The binder covers a largely helical face of the Holliday junction resolvase RuvX from Acidiferrobacter, where nonpolar side chains lie among charged residues and neighboring loops.

Target sequence: MNTQTYLGFDYGTKSIGVAVGRLASARAEGAGCVAGLKSGPDWDAISRLVQLWQPQGLVVGLPRNMDGTDNAMTALSLRFGRRLDGRYHLPVYWVDERLTTVAVREHVRDTGARKTRRKAMLDTLAAVAILQAFFDEPQQRTRWQEQGKAG

Starting minibinder, 93 residues: MELTPEEERLIERGVEIARRKFDELAAAGELGAEEVARTAMIEAVIRMAEAFAEANEELEDAVLMRRLLAAWYVLRDRLYRLLRRLKREYRRR

Predicted structure:
């Protein structure tokens, strides 16, 4: 019961930040990044993480515009979570976040080694924050799960 | 792990960022208290992480990440107390 493990994802087309945590401790940690391939997410890498951590649920950030409307990243994050559901048959939760966080991340361009290191750090820590929100707001979990299924 | 005085200043800057962001979103009045707090927290975390990475350019990635996570937990604890109070005030509106 208190050994339930969750993986959190900050989806991006170039990289996907990953976090891991156990429900009992309610502390999210970084678990690295997964590359975004031209063909889509690196599913082999994601499967290795799922195999390694044996999670009971998967958490995905769901960015929206400040006015609550969807954008291109909203659709991609919904689709990513639905593909996680289809591949692993685990509960998936889409944690709402507003574009302010996404806009800050997109301001960092992926050029040069220093910029690449910073981007990897941001992606990983964004995934940590997303997973932490999941742990912090248990009352939202049903809604977060259901909103991704309506499509 | 013991954080440096500079790292402590970056964490306090993160708390200030969260407060300002909460106040801006609350003034706009379009979001519920939980979403305002979540948005403020996530922005503060990202802005602190950027500043940490900039301040510690020389560190190996693994070492930097460990220090960032330690700083994150300190920031989180401080933000819980702050945002709880701010959410309560916002809900009374």
């Amino acid at each position: 019961m208190n050994t339930q493990t969750y993986l959190g994802f900050d989806y991006g087309t170039k990289s996907i930040g990953v976090a891991v945590g156990r429900l009992a401790s309610a502390r999210a940690e970084g678990a690295g990044c997964v590359a975004g391939l031209k063909s889509g997410p690196d599913w082999d890498a994601i499967s290795r993480l799922v195999q390694l951590w044996q999670p009971q649920g998967l958490v995905v950030g769901l960015p929206r515009n400040m006015d609550g409307t969807d954008n291109a990243m909203t659709a991609l994050s919904l689709r990513f979570g639905r593909r996680l559901d289809g591949r692993y048959h685990l509960p998936v939760y889409w944690v709402d976040e507003r574009l302010t966080t996404v806009a800050v991340r997109e301001h960092v361009r992926d050029t040069g080694a220093r910029k690449t290191r910073r981007k990897a750090m941001l992606d990983t820590l964004a995934a940590v924050a997303i997973l932490q929100a999941f742990f912090d707001e248990p009352q939202q979990r049903t809604r977060w799960q259901e909103q991704g299924k309506a499509g | 792990m013991e954080l440096t005085p500079e790292e402590e200043r970056l964490i306090e800057r993160g708390v200030e960022i969260a407060r300002r962001k909460f106040d801006e979103l609350a003034a706009a009045g379009e979001l519920g208290a939980e979403e305002v707090a979540r948005t403020a927290m996530i922005e503060a975390v990202i802005r602190m992480a950027e500043a940490f990475a900039e301040a510690n350019e020389e560190l190996e990635d693994a070492v930097l990440m460990r220090r960032l996570l330690a700083a994150w937990y300190v920031l989180r604890d401080r933000l819980y107390r702050l945002l709880r109070r701010l959410k309560r005030e916002y809900r009374r509106r």

None of these binders has been made or assayed, so all structures and binding effects are computed. Each mutant is compared with the template, the best design up to that point.

What happens when the binder takes Leu31Asp, Glu43Met and Arg47Val together?

Prediction: Computed binding goes down. None of the original residues touches the target steadily, and of the replacements only Met43 grazes it, at Leu99. The contacts do not explain the decline, and the starting design remains the template.

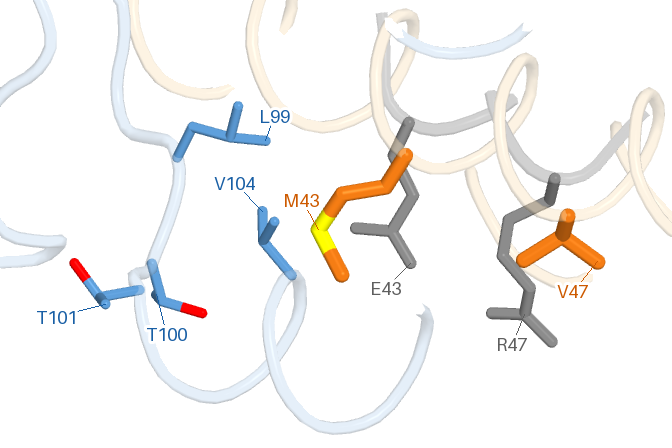
Glu43Met and Arg47Val near target Leu99, Thr100 and Thr101, with old side chains in gray, new ones in orange and target residues in blue. Only one of the repeated predictions is pictured each time, with dashes for its possible hydrogen bonds; the text counts only contacts that most of the models share.

What does Leu64Asp do in the binder's third helix?

Prediction: The mutant is expected to bind far more weakly. Leu64 rests against target Met121, whereas the aspartate version cannot be placed reliably on the target. A short, charged side chain is probably a poor partner for nonpolar methionine.

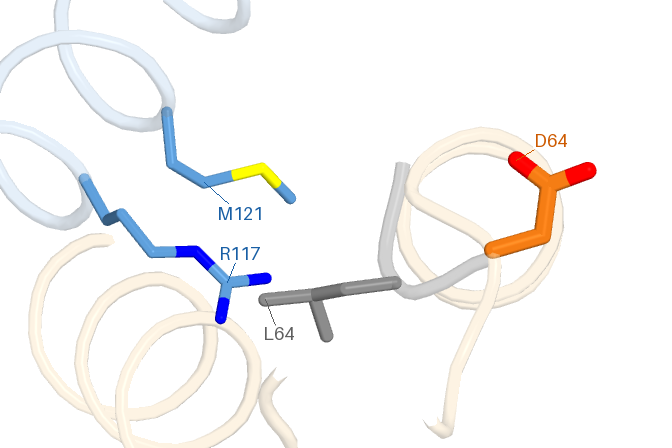
Leu64Asp beside target Arg117 and Met121.

How does Glu43Thr, in the second helix, fare?

Prediction: Predicted affinity increases, and this mutant becomes the template. Glu43 has no steady partner, and Thr43 only brushes target Thr100. Elsewhere, binder Val45 gains packing against target Ala129, and backbone hydrogen bonds move from target Arg117 to Arg114 and Arg118. The benefit may be indirect, with a smaller, neutral residue letting the helix settle differently.

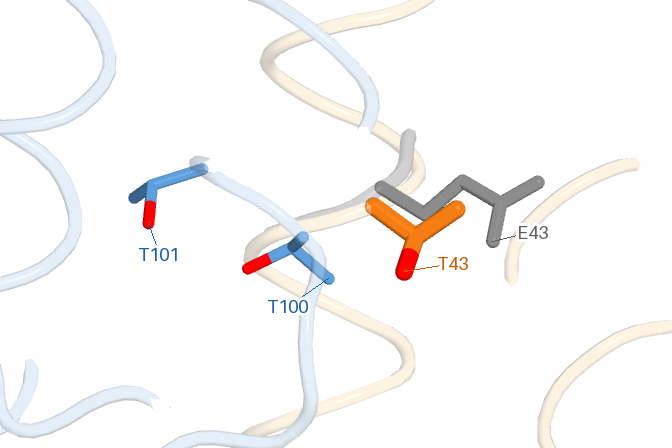
Glu43Thr beside target Thr100 and Thr101.

What follows from combining Glu34Asp, Arg38Val and Arg76Thr?

Prediction: Computed binding goes down sharply, and no dependable bound arrangement emerges. In the template, binder Glu34 lies near target Glu137, while binder Arg38 and Arg76 form salt bridges with target Glu137 and Asp136, respectively. Removing both bridges could be costly, but this mutant cannot apportion the blame.

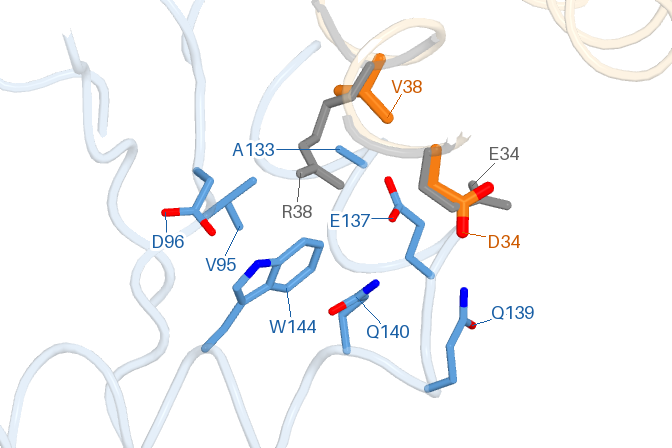
Arg38Val and Glu34Asp, laid onto the template's pose, near target Asp96, Ala133, Glu137 and Trp144.

And what of Leu64Glu?

Prediction: It is predicted to weaken binding greatly. Leu64 lies against target Arg118 and Met121; glutamate keeps only the Met121 contact, and binder Leu59 and Asp61 lose their bonds to that arginine. Both acidic replacements fare badly, suggesting that nonpolar character matters here.

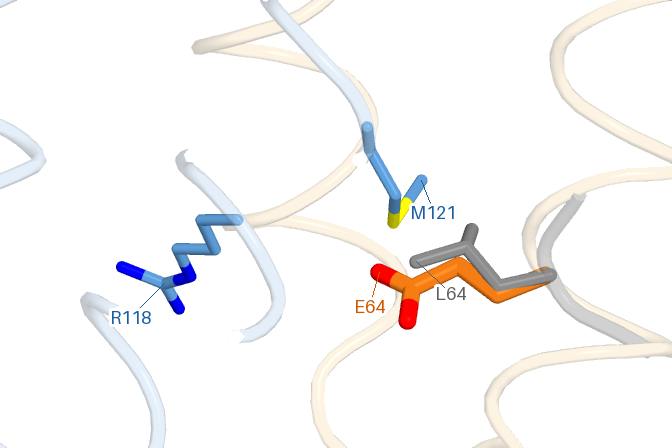
Leu64Glu beside target Arg118 and Met121.

How does the second helix respond to Arg38Asn?

Prediction: Predicted affinity decreases. Besides pairing with target Glu137, Arg38 touches the target's Ala133 and Trp144 and hydrogen-bonds to its Asp96 backbone. Asparagine merely skims target Met66 and Leu99 in a shifted pose, probably lacking the reach and charge to stand in.

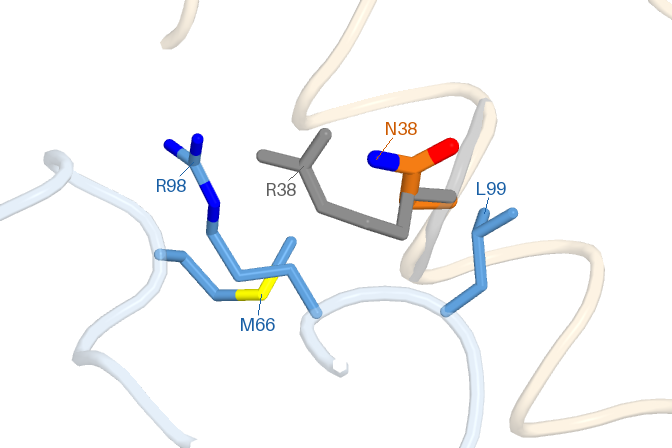
Arg38Asn near target Met66, Arg98 and Leu99, with the template laid onto the new pose.

What if that helix carries Ile42Ser, Ala49Tyr and Glu50Met?

Prediction: This mutant is predicted to bind more weakly. As the binder shifts, position 49 trades target Leu125 for Leu122, and position 50 trades target Leu122 for His107. Position 42 makes only glancing contact before and after. The bulky tyrosine may force the move, though its effect is not isolated.

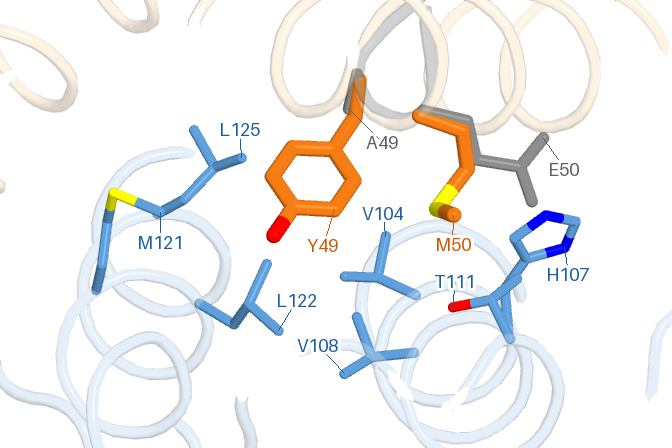
Ala49Tyr and Glu50Met near target His107, Leu122 and Leu125, with the template laid onto the new pose.

Where does Arg76Phe, in the third helix, lead?

Prediction: Computed binding drops steeply. Arg76, although close to the target's positive Arg27, lies against target Gln132 and pairs with target Asp136. With phenylalanine, no convincing complex is found. An aromatic ring cannot form that salt bridge, which may account for the loss.

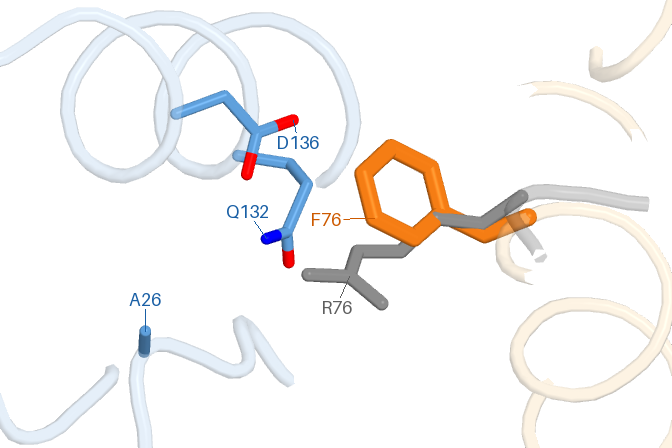
Arg76Phe near target Ala26, Gln132 and Asp136.

What is the effect of Asp61Pro, early in the same helix?

Prediction: The substitution is predicted to weaken binding. Asp61 forms salt bridges with target Arg117 and Arg118 and touches Met121; of these, proline contacts only Arg117. Binder Leu59 also loses its backbone hydrogen bond to target Arg118, so proline's rigid ring may disturb the adjoining loop.

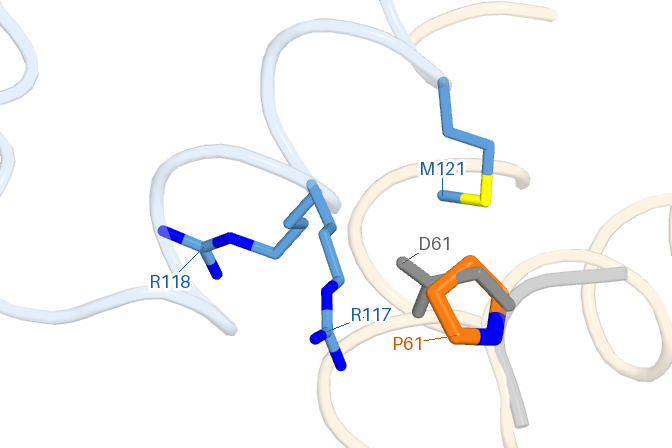
Asp61Pro beside target Arg117, Arg118 and Met121.

How about Asp61Trp?

Prediction: Computed binding is about the same, and the template keeps Asp61. The salt bridges at this position disappear, but tryptophan lies across target Arg117, Ala120 and Met121 in a shifted pose, and binder Glu54 pairs with target Arg118. These new contacts seem to offset the loss.

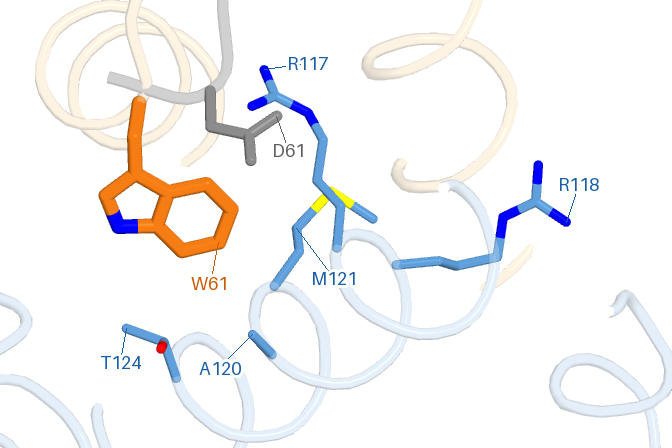
Asp61Trp among target Arg117, Arg118, Ala120 and Met121.

What comes of Glu34Leu in the second helix?

Prediction: Predicted affinity decreases markedly. Glu34 sits near the like-charged target Glu137, and leucine replaces that apparent repulsion with packing, so the local contacts do not explain the result. Losses farther along may matter, including binder Val45 against target Ala129 and binder Ile46 against target Ala126.

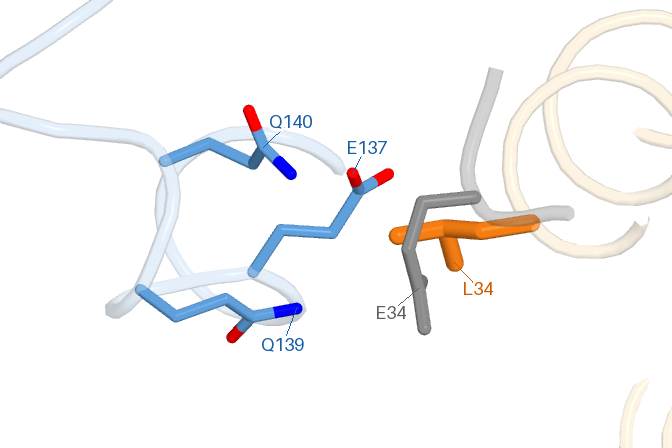
Glu34Leu near target Glu137, Gln139 and Gln140.

How do Ile42Lys, Ala53Val and Glu54Asp act together in that helix?

Prediction: Computed binding goes up, and all three enter the template. Where Ile42 only grazes the target, Lys42 hydrogen-bonds to the backbone of target Glu97 and lies along Arg98 and Thr101. Val53 exchanges alanine's backbone hydrogen bond to target Arg118 for packing against that residue and Met121. Asp54 forms a salt bridge with the same arginine, whereas Glu54 has no steady partner. The pose shifts too, and no single substitution can claim the credit.

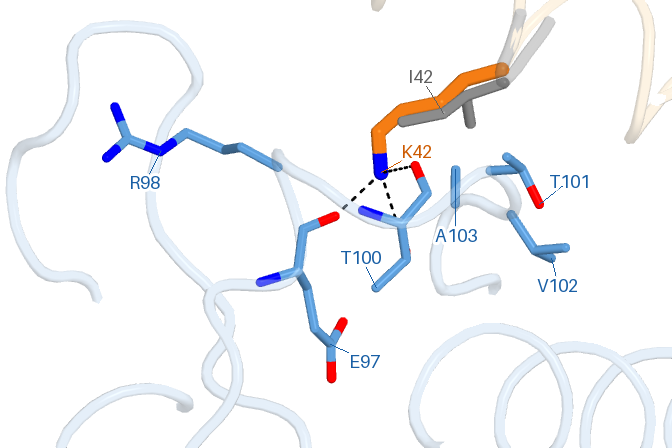
Ile42Lys near target Glu97, Arg98 and Thr101, with the previous template laid onto the new pose.

What does Leu69Val change in the third helix?

Prediction: The mutant is predicted to bind more tightly and takes over as template. Leu69 touches target Glu29 and Val128, while valine keeps only the latter. Binder Leu68 gains contact with target Leu125, hinting that the shorter side chain lets the helix sit more snugly, even though contacts with target Arg105 are lost.

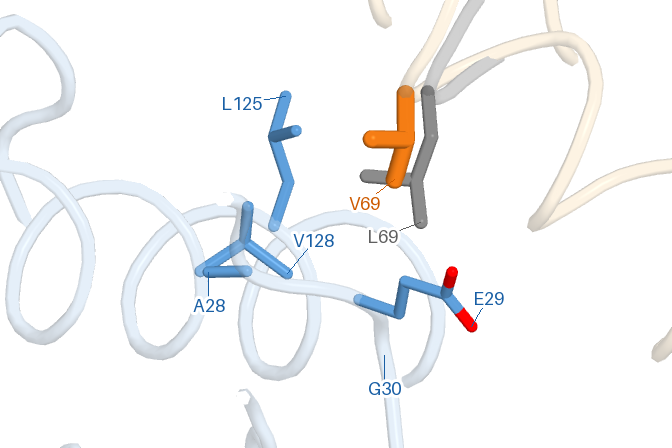
Leu69Val near target Glu29, Leu125 and Val128.

What about Leu68Ile next door?

Prediction: Predicted affinity holds about level, so Leu68 stays. Both side chains meet target Leu125, and isoleucine adds target Met121, but binder Lys42 loses its hydrogen bond to target Glu97. The gains and losses may cancel.

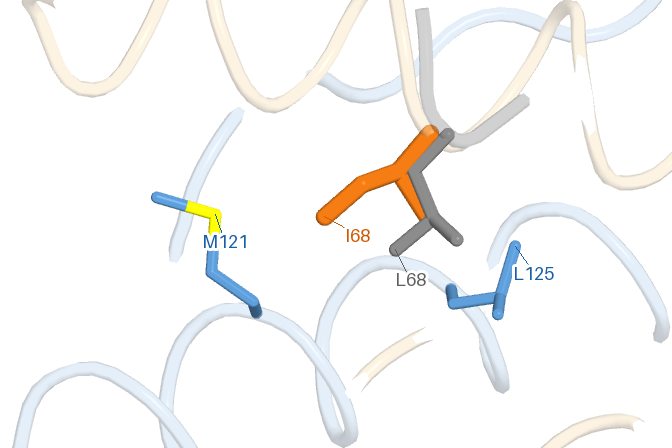
Leu68Ile beside target Met121 and Leu125.

How does Glu50Asp play out in the second helix?

Prediction: Computed binding is essentially unchanged, and the template stands. Glu50 lightly touches target His107, Arg118 and Leu122, while aspartate makes a salt bridge and a backbone hydrogen bond with that arginine. The cost of pulling charged groups away from water may absorb the gain.

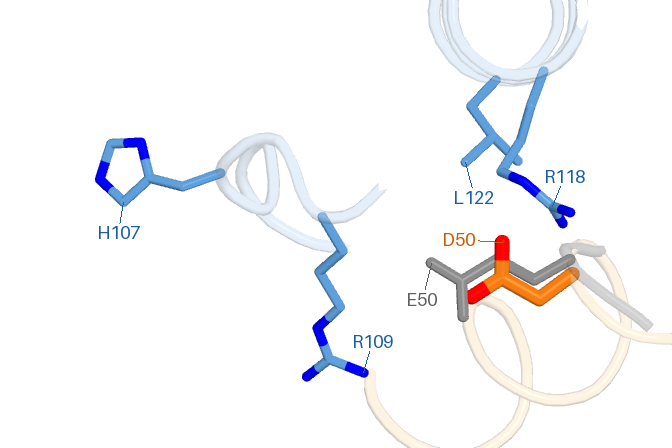
Glu50Asp near target His107, Arg118 and Leu122.

The best design overall carries Ile42Lys, Glu43Thr, Ala53Val, Glu54Asp and Leu69Val. It is predicted to bind far more tightly than the start, with a confidently modelled interface.

Final sequence: MELTPEEERLIERGVEIARRKFDELAAAGELGAEEVARTAMKTAVIRMAEAFVDANEELEDAVLMRRLVAAWYVLRDRLYRLLRRLKREYRRR

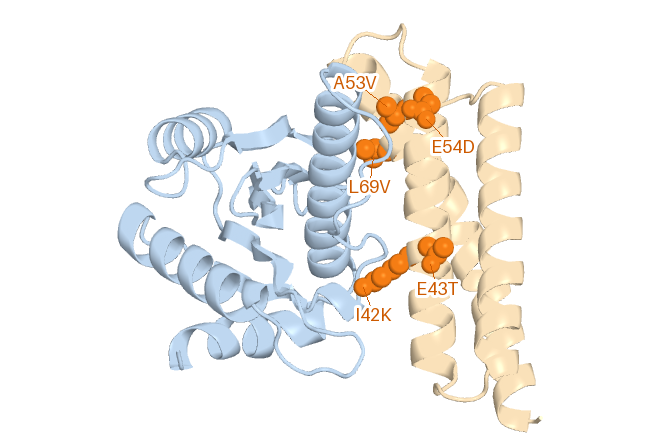
The whole final complex, with the target in pale blue, the binder in pale orange and side chains that differ from the start as orange spheres.

Against this target, the predictions favor a nonpolar face on the binder's third helix: Leu64, Met65, leucine or isoleucine at 68, a compact Val69 and Trp72, covering target Met121, Leu125 and Val128. Polar contacts flank it, with binder Tyr73 hydrogen-bonding to target Ala28 and Gln132, and binder Arg76 pairing with target Asp136. Binder positions 65, 72 and 73 are never varied, so their roles rest on modelled contacts alone. On the second helix, the predictions favor a small, neutral Thr43 and, as a set, a long Lys42 reaching the backbone of target Glu97 with a nonpolar Val53 and an acidic Asp54 at target Arg118.

Binder position 61 accepts aspartate or tryptophan, and position 50 accepts either acid. The predictions argue against an acid at 64, phenylalanine at 76, leucine at 34 and, less strongly, proline at 61 or asparagine at 38.